Reading mutations in a minibinder against a Halococcus polyketide cyclase/dehydrase

The starting design is a 68-residue minibinder that sets a four-stranded sheet and a helix against its target, a polyketide cyclase/dehydrase from Halococcus. All structures and binding effects here are computed, and would need experiments to confirm them.

Target sequence, possibly one domain of the protein: MDFEYRVRVAAPATDVFSFVADPRNDRQWKDRVVAVDEFDGGMAVGARWTRVVRTAGGRSENVEECTRYEAPTTFGYRTVVGRTPVEVTYTLATCDGETVVIYTGSMAFRGRMRVLAPFVRGRIERGIGSSVDRLVERFEPTTADRTDAAVSSEPAV

Starting binder: MILIKTEKEGDLIWTFIFYRDENGNKKLKVIIYDLYDGETEVKIYTEEHVRKLPKDSYDFVKDLFYSV

In silico complex, binder last:
Amino acid sequence: MDFEYRVRVAAPATDVFSFVADPRNDRQWKDRVVAVDEFDGGMAVGARWTRVVRTAGGRSENVEECTRYEAPTTFGYRTVVGRTPVEVTYTLATCDGETVVIYTGSMAFRGRMRVLAPFVRGRIERGIGSSVDRLVERFEPTTADRTDAAVSSEPAV
Amino acid sequence: MILIKTEKEGDLIWTFIFYRDENGNKKLKVIIYDLYDGETEVKIYTEEHVRKLPKDSYDFVKDLFYSV
């Protein structure tokens, strides 16, 4: 299962990159991330961290490895140990003092989930979309609601 | 005739209900119950949708779907 999201974030690319390229921030915006461990803040190609995720196939402890790190434009990682491996790339570009983020990835289903996953595809896609919406909202000005600057902008509450 | 198949995988309970609707058309109703948050999702598949499923998923439902 492959996905691609293109969104505009109201912040400089250095700020957005620093946020998305630090897995310790994942719980702030990724619905399915329960915990992140064993990361000391030193992101580079080959750096690893442990992430507890909750997917359609259940709770999984994943070891992720950075595959690309070119600040502030490109961050990529893949699952090297886990039941539902992912491969993810963030590509960032500056546009008028804001950032265009291209969030791409793939998910591989194994075992029984290979049979069952097509029946929950919509649920998975909505979960990723919700996480992308929270990324956009994370950088919106608090006093000047800029929901119209986001690709997917609905007020919270 | 109604046929039912239930699966438990991960934190989900999957209920596959095979039936004919009021017009005699074959339908697959899939009910997904999430054990973690208690939420339920329901989706109804037509024969066209069933035929377009990936091979392993099609093989999983085809015998019951075409038995109703």
């Amino acid at each position: 299962m492959d996905f691609e999201y293109r969104v505009r974030v109201a912040a400089p690319a250095t700020d957005v990159f620093s946020f998305v390229a630090d897995p310790r921030n994942d719980r702030q915006w990724k619905d399915r991330v329960v915990a992140v461990d064993e990361f000391d803040g030193g992101m580079a190609v080959g750096a690893r961290w442990t992430r507890v995720v909750r997917t359609a196939g259940g709770r999984s402890e994943n070891v992720e490895e950075c595959t690309r790190y070119e600040a502030p434009t490109t961050f990529g990682y893949r699952t090297v140990v886990g039941r539902t491996p992912v491969e993810v790339t963030y590509t960032l570009a500056t546009c008028d003092g804001e950032t265009v983020v291209i969030y791409t990835g793939s998910m591989a289903f194994r075992g029984r989930m290979r049979v069952l996953a097509p029946f929950v595809r919509g649920r998975i896609e909505r979960g990723i979309g919700s996480s992308v919406d929270r990324l956009v909202e994370r950088f919106e000005p608090t006093t000047a609601d800029r929901t119209d600057a986001a690709v997917s902008s609905e007020p919270a509450v | 005739m109604i046929l039912i198949k239930t699966e438990k995988e991960g934190d989900l309970i999957w209920t596959f209900i095979f039936y004919r609707d009021e017009n005699g058309n074959k339908k697959l109703k899939v009910i997904i119950y999430d054990l973690y948050d208690g939420e339920t999702e329901v989706k109804i598949y037509t024969e066209e949708h069933v035929r377009k499923l990936p091979k392993d998923s099609y093989d999983f439902v085809k015998d019951l779907f075409y038995s109703v």

The binder's W14, F16, V30, I32, Y45, L53 and F60 cover a hydrophobic helical stretch of the target made of M113, V115, L116, F119 and V120. Around it, the binder's E7, D11, D34, E41 and D56 form salt bridges with the target's R54, R112, R114, R123 and R126. Mutations are always in the binder. Each variant is made from and compared with the reference, the best design so far.

1. Q: Is predicted binding preserved, improved or reduced following E9D+F16W+L53K+D56S? A: Greatly reduced. No reliable pose emerges, so only the old contacts can guide us. E9 lies against the target's R112, M113 and L116, F16 against L116 and F119, and L53 against F119, while D56 pairs with R114. Shortening one side chain, enlarging another and placing a charge beside F119 may together spoil the fit. The start remains the reference.

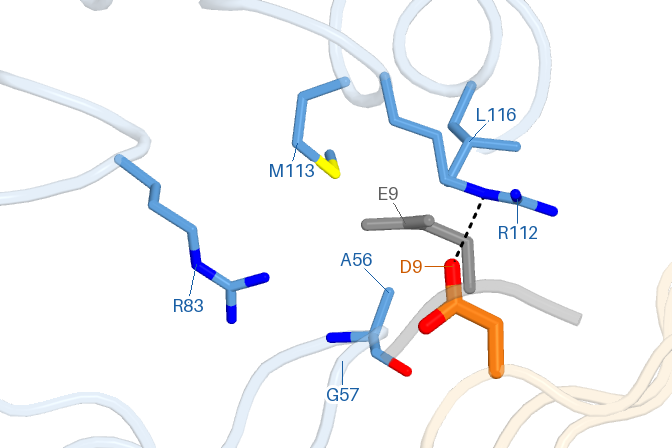
E9D is shown near the target's R112, M113 and L116, with the old side chain gray, the new one orange and target residues blue. Here and below, any dashes link polar atoms that lie close in one sampled model; the text goes by what most predictions agree on, which may be fewer bonds.

2. Q: Is L12Y+Y36S+E41D a neutral change for predicted binding? A: No, it is beneficial. On strand 2, Y12 reaches the target's V120, whereas leucine met A56. The small loop residue S36 keeps contact with the target's R54, adds T55 and hydrogen-bonds to R32. On strand 4, D41 forms salt bridges with both R123 and R126. The binder's D11 also settles against the target's T55 and A56, hydrogen-bonding to the A56 backbone. A closer fit of these loops may explain the gain, though no mutation is tested alone. This variant becomes the reference.

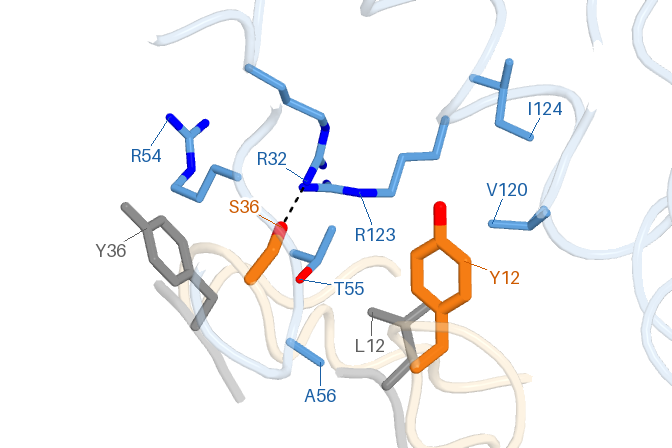
Y36S and L12Y are shown with the target's R32, R54, T55, A56 and V120.

3. Q: Would Y12E+W14T+V30F be expected to strengthen the binder's grip? A: No, it weakens it sharply. W14 spans the target's M113, L116, F119 and V120, but threonine only grazes V120. E12 trades contact with V120 for a salt bridge to R123, and F30 meets F119 just as valine does. The hydrogen bonds from the binder's D11 and S36 also go. New charge pairing apparently cannot replace the lost hydrophobic cover.

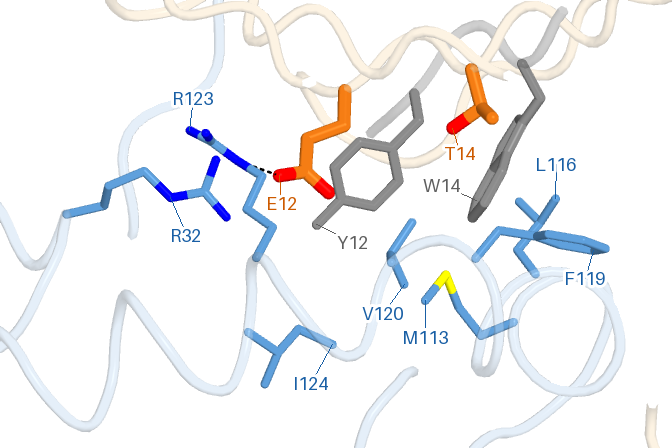
Y12E and W14T are shown with the target's M113, L116, F119, V120 and R123.

4. Q: On predicted binding, is D11G+E39N+L53Y better, worse or a tie? A: Much worse. The complex cannot be placed with confidence. In the reference, D11 rests on the target's T55 and A56 and pairs with R83, E39 only brushes R123, and L53 meets F119. Glycine removes the D11 side chain and may loosen its loop, a plausible but unproven cause.

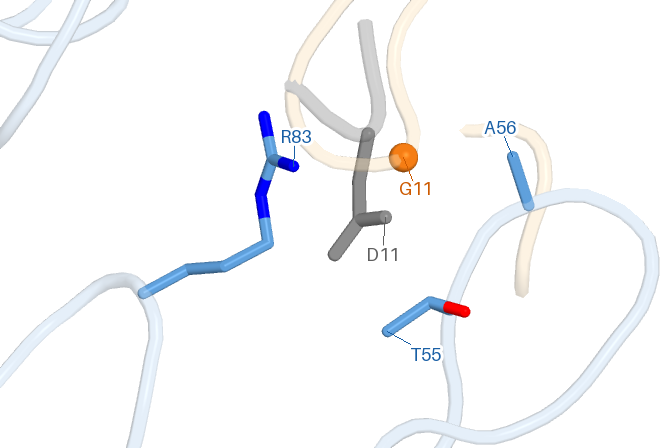
D11G is shown with the target's T55, A56 and R83.

5. Q: Does Y12L+N25E+S36Y+D41E raise, lower or preserve computed binding? A: It lowers it. This restores the starting sequence apart from position 25, which makes no lasting target contact. L12 moves from the target's V120 back to A56, and Y36 keeps only R54. The binder's D11 leaves the target's T55 and A56 and pairs with R54. E41 retains the salt bridges to R123 and R126, so the loss more likely lies around the loops.

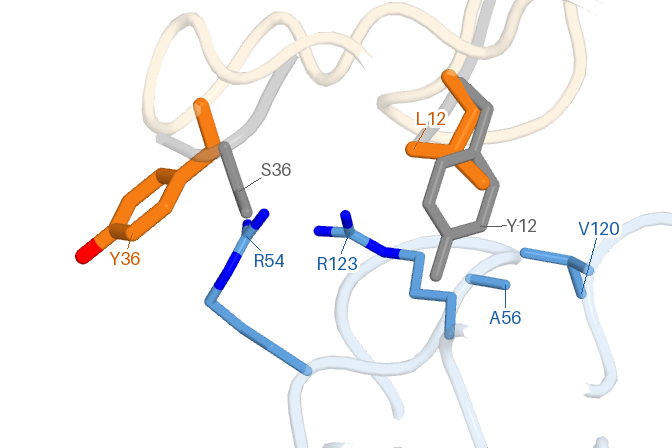
S36Y and Y12L are shown with the target's R54, A56, V120 and R123, with the old binder overlaid on the new pose.

6. Q: Could you check whether E9L+V30K+S57W is predicted to bind better than the reference? A: It is a far poorer binder in the prediction, with no dependable pose. V30 and S57 both contact the target's F119, and S57 hydrogen-bonds to the V115 backbone. Lysine brings charge to this greasy surface, and tryptophan replaces a small hydroxyl with a bulky ring. Either could be disruptive, and leucine also removes the acid of E9 beside the target's R112.

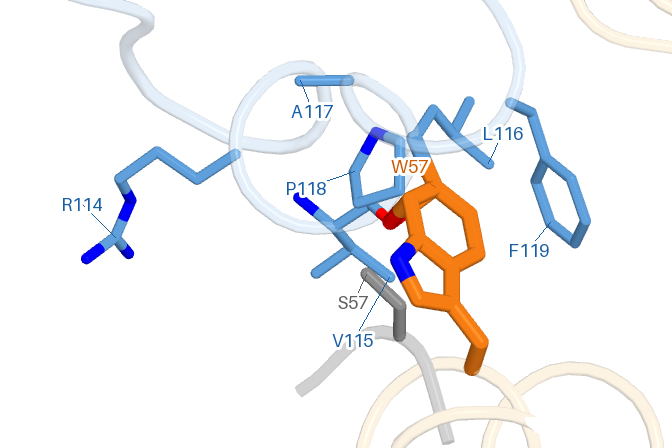
S57W is shown with the target's V115, P118 and F119.

7. Q: Does E9W+Y12M+S36V+S57W leave modelled binding preserved, improved or reduced? A: Severely reduced. Again the pose is uncertain. The mutations remove the hydroxyls with which S36 and S57 hydrogen-bond to the target's R32 and V115, take away the Y12 ring at V120, and add bulk at position 9 beside R112. S57W recurs from variant 6, which makes it a suspect without isolating it.

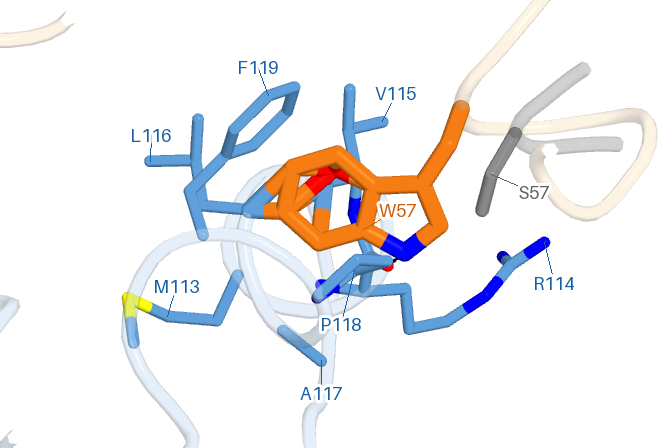
S57W is shown along the target's helix from M113 to F119.

8. Q: Is E7D+D37S+D41E neutral as far as predicted binding goes? A: No, it is strongly detrimental. D7 keeps the salt bridge to the target's R112, and E41 keeps those to R123 and R126. The loop residue S37, however, loses the aspartate's salt bridge to R123, and the binder's D11 lets go of the target's T55 and A56. These losses probably contribute, although they seem modest for so large a drop.

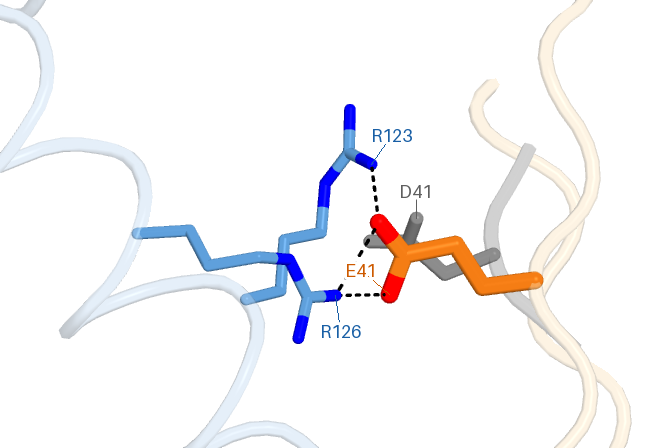
D41E is shown with the target's R123 and R126.

9. Q: Would D11N+Y12E+L28I+D41E tighten the predicted grip? A: No, it loosens it greatly. N11 gives up the target's T55, A56 and R83 and only skims G57. E12 leaves V120, E41 loses R126, and I28 loses leucine's faint contact with F119. The binder's V30 and I32 also come away from the target's F119 and V120, suggesting that the disturbance spreads into the hydrophobic center.

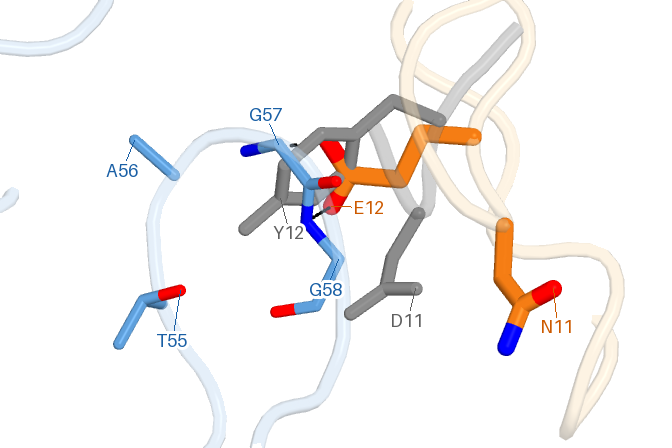
D11N and Y12E are shown with the target's T55, A56 and G57, with the old binder overlaid on the new pose.

10. Q: Which tag fits the predicted binding of I32L+S36A+L53Y+S57N: better, worse or tie? A: Worse, by a wide margin. There is no trustworthy pose to inspect. I32 and L53 contact the target's V120 and F119 in the reference, while S36 and S57 hydrogen-bond to R32 and the V115 backbone. Alanine cannot make the former bond and asparagine may be too long for the latter, but the cause stays unresolved.

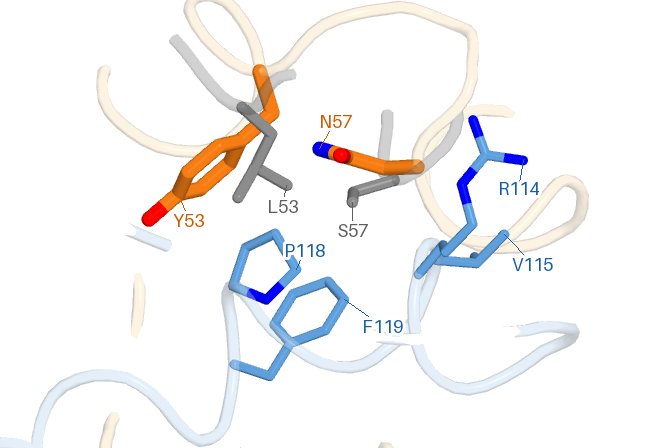
S57N and L53Y are shown with the target's V115, P118 and F119, with the variant overlaid on the reference pose.

11. Q: Is predicted binding raised, lowered or preserved by E9L+F16L+E39Q+F60V? A: Lowered. L16 no longer reaches the target's L116 and F119, L9 loses M113, and V60 keeps V115 but not L116. Q39 gains contact with R123. Neighbors rearrange, with the binder's W14 leaving the target's M113 and V120 and meeting V115. Losing the ring at position 16, on strand 2, plausibly leaves a gap that this repacking cannot fill.

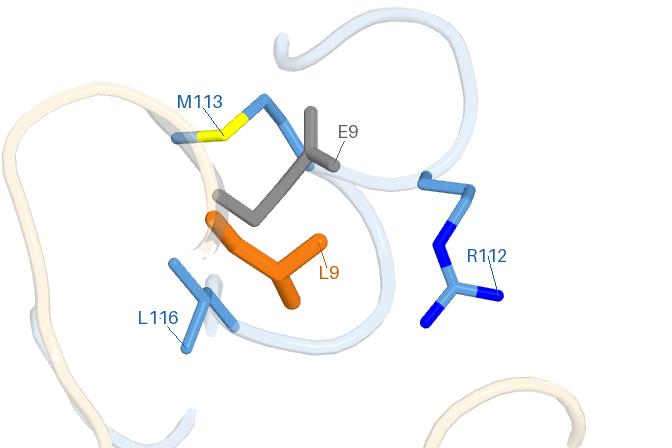
E9L is shown with the target's R112, M113 and L116.

12. Q: Is W14P+L35E+S36Y expected to be a better binder than the reference? A: No, a poorer one. P14 retains only the target's L116 from the patch that tryptophan covers, and proline generally suits a strand badly. E35 scarcely reaches the target's A56, where leucine packs. Y36 lies against R32, R54 and T55 but lacks the hydrogen bond to R32. As in variant 3, a small residue at position 14 probably leaves too much uncovered.

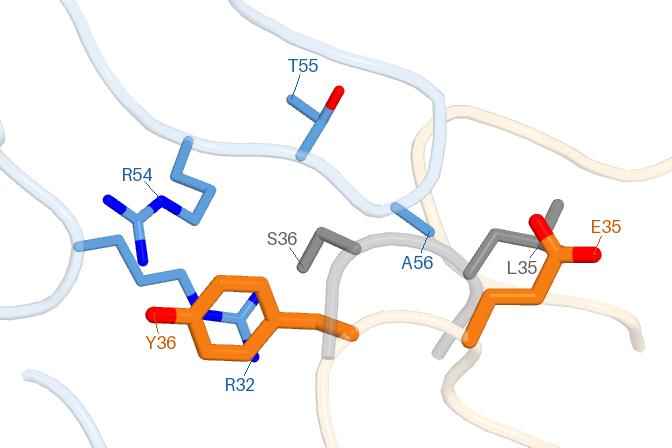
S36Y and L35E are shown with the target's R32, R54, T55 and A56.

13. Q: Is computed binding preserved, improved or reduced after E9D+L28K+L35D+E39V? A: Heavily reduced. No convincing pose is found. Charges replace L28, at the edge of the target's F119, and L35, against A56, while valine removes an acid near R123. E9D also appears in variant 1, and aspartate may be too short to lie along the target's R112, M113 and L116, but neither variant singles it out.

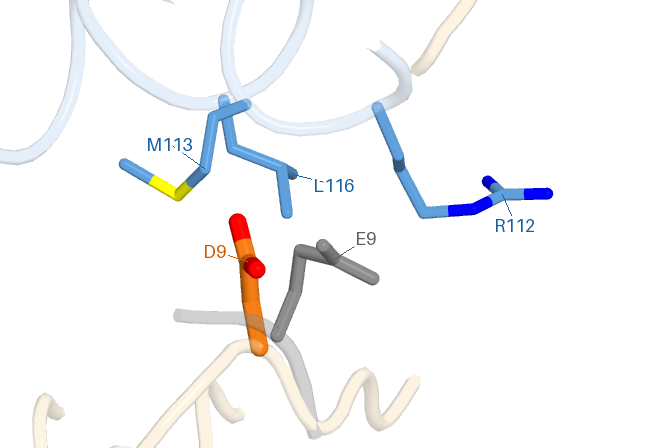
E9D is shown with the target's R112, M113 and L116, with the variant overlaid on the reference pose.

14. Q: Does the prediction treat F16I+L28I+D37N as neutral? A: No, as detrimental. I16 loses the target's F119 and hardly meets L116, while I28 and the binder's S57 also lose F119. N37 resembles aspartate in shape but has no charge to pair with the target's R123. The result echoes variants 8 and 11, suggesting value in both the acid at 37 and the ring at 16.

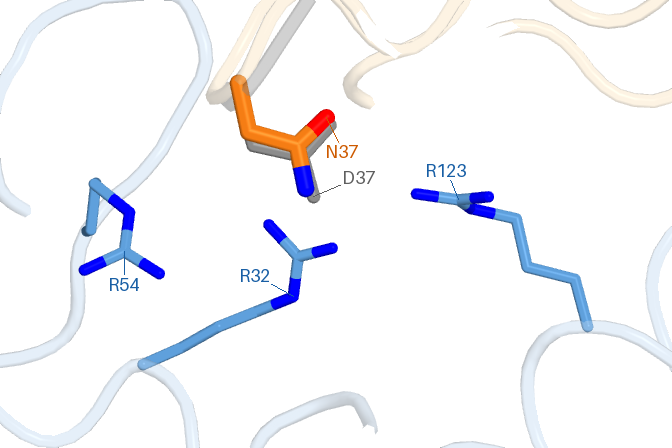
D37N is shown with the target's R32, R54 and R123.

15. Q: Would Y12R+D34E+S36A+E39R give a stronger modelled grip? A: No, a far weaker one. The binder has no well-defined pose. In the reference, Y12 covers the target's V120, D34 pairs with R32 and R123, S36 hydrogen-bonds to R32, and E39 lies near R123. Adding arginines to the binder here probably repels the target's own, and the changes at 34 and 36 may further upset the polar network.

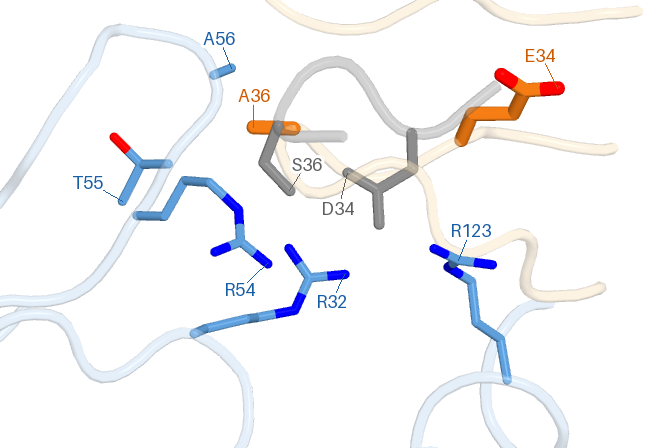
S36A and D34E are shown with the target's R32, R54, T55 and R123, with the variant overlaid on the reference pose.

16. Q: For predicted binding, should T6I+W14F+L53Y+F60L be tagged better, worse or tie? A: Better. F14 covers the target's M113, L116, F119 and V120 just as tryptophan does, and Y53 keeps F119 while adding P118. L60 holds V115 but loses L116, which the binder's E7 now touches. The binder's Y45 leaves the target's F119, and position 6 has no steady contact before or after. Wider aromatic packing may help, but L53Y also occurs in variants 4 and 10, so the credit belongs to the combination. This becomes the reference.

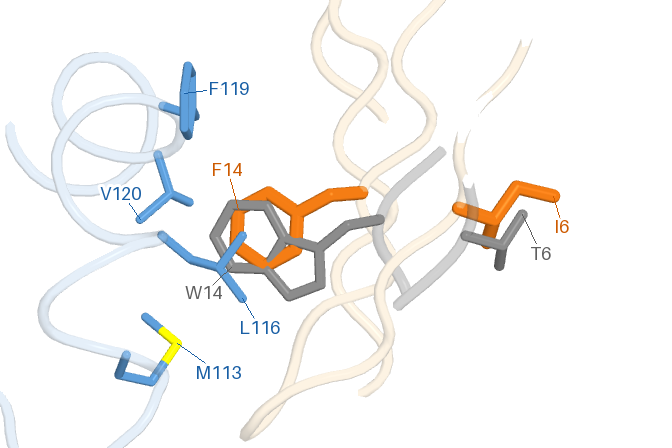
W14F and T6I are shown with the target's M113, L116, F119 and V120.

Variant 16 is the best design overall, carrying T6I+L12Y+W14F+Y36S+E41D+L53Y+F60L. Its predicted binding is far better than the start's, and its interface is modelled with confidence.

Final binder: MILIKIEKEGDYIFTFIFYRDENGNKKLKVIIYDLSDGETDVKIYTEEHVRKYPKDSYDLVKDLFYSV

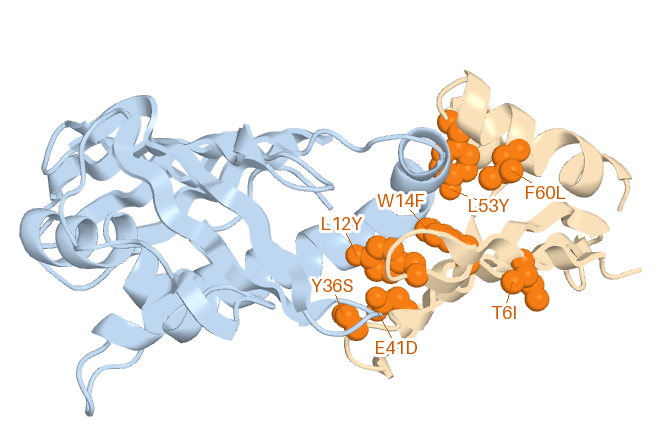
The final complex is shown with the target pale blue, the binder pale orange and side chains that differ from the start as orange spheres.

The predictions favor a binder that covers the target's hydrophobic helix and surrounds it with acids. Aromatic side chains at binder positions 12, 14 and 16 spread over the target's M113, L116, F119 and V120, supported by V30 and I32. The binder's Y53 lies on P118 and F119, L60 meets V115, and a small serine at 57 hydrogen-bonds to the V115 backbone.

At the rim, they favor glutamates at 7 and 9 beside the target's R112, and aspartates at 34, 37 and 41 for R123, with 41 also reaching R126. The binder's D11 pairs with the target's R32 and R83 and, with L35 and S36, fits against R54, T55 and A56.

Because mutations always come in groups, the cautions are inferences. The predictions argue against small residues at 14, aliphatic ones at 16, bulk at 57, charges at hydrophobic positions such as 12, 30 and 35, removing the acids at 11 or 37, and adding positive charge near the target's arginines.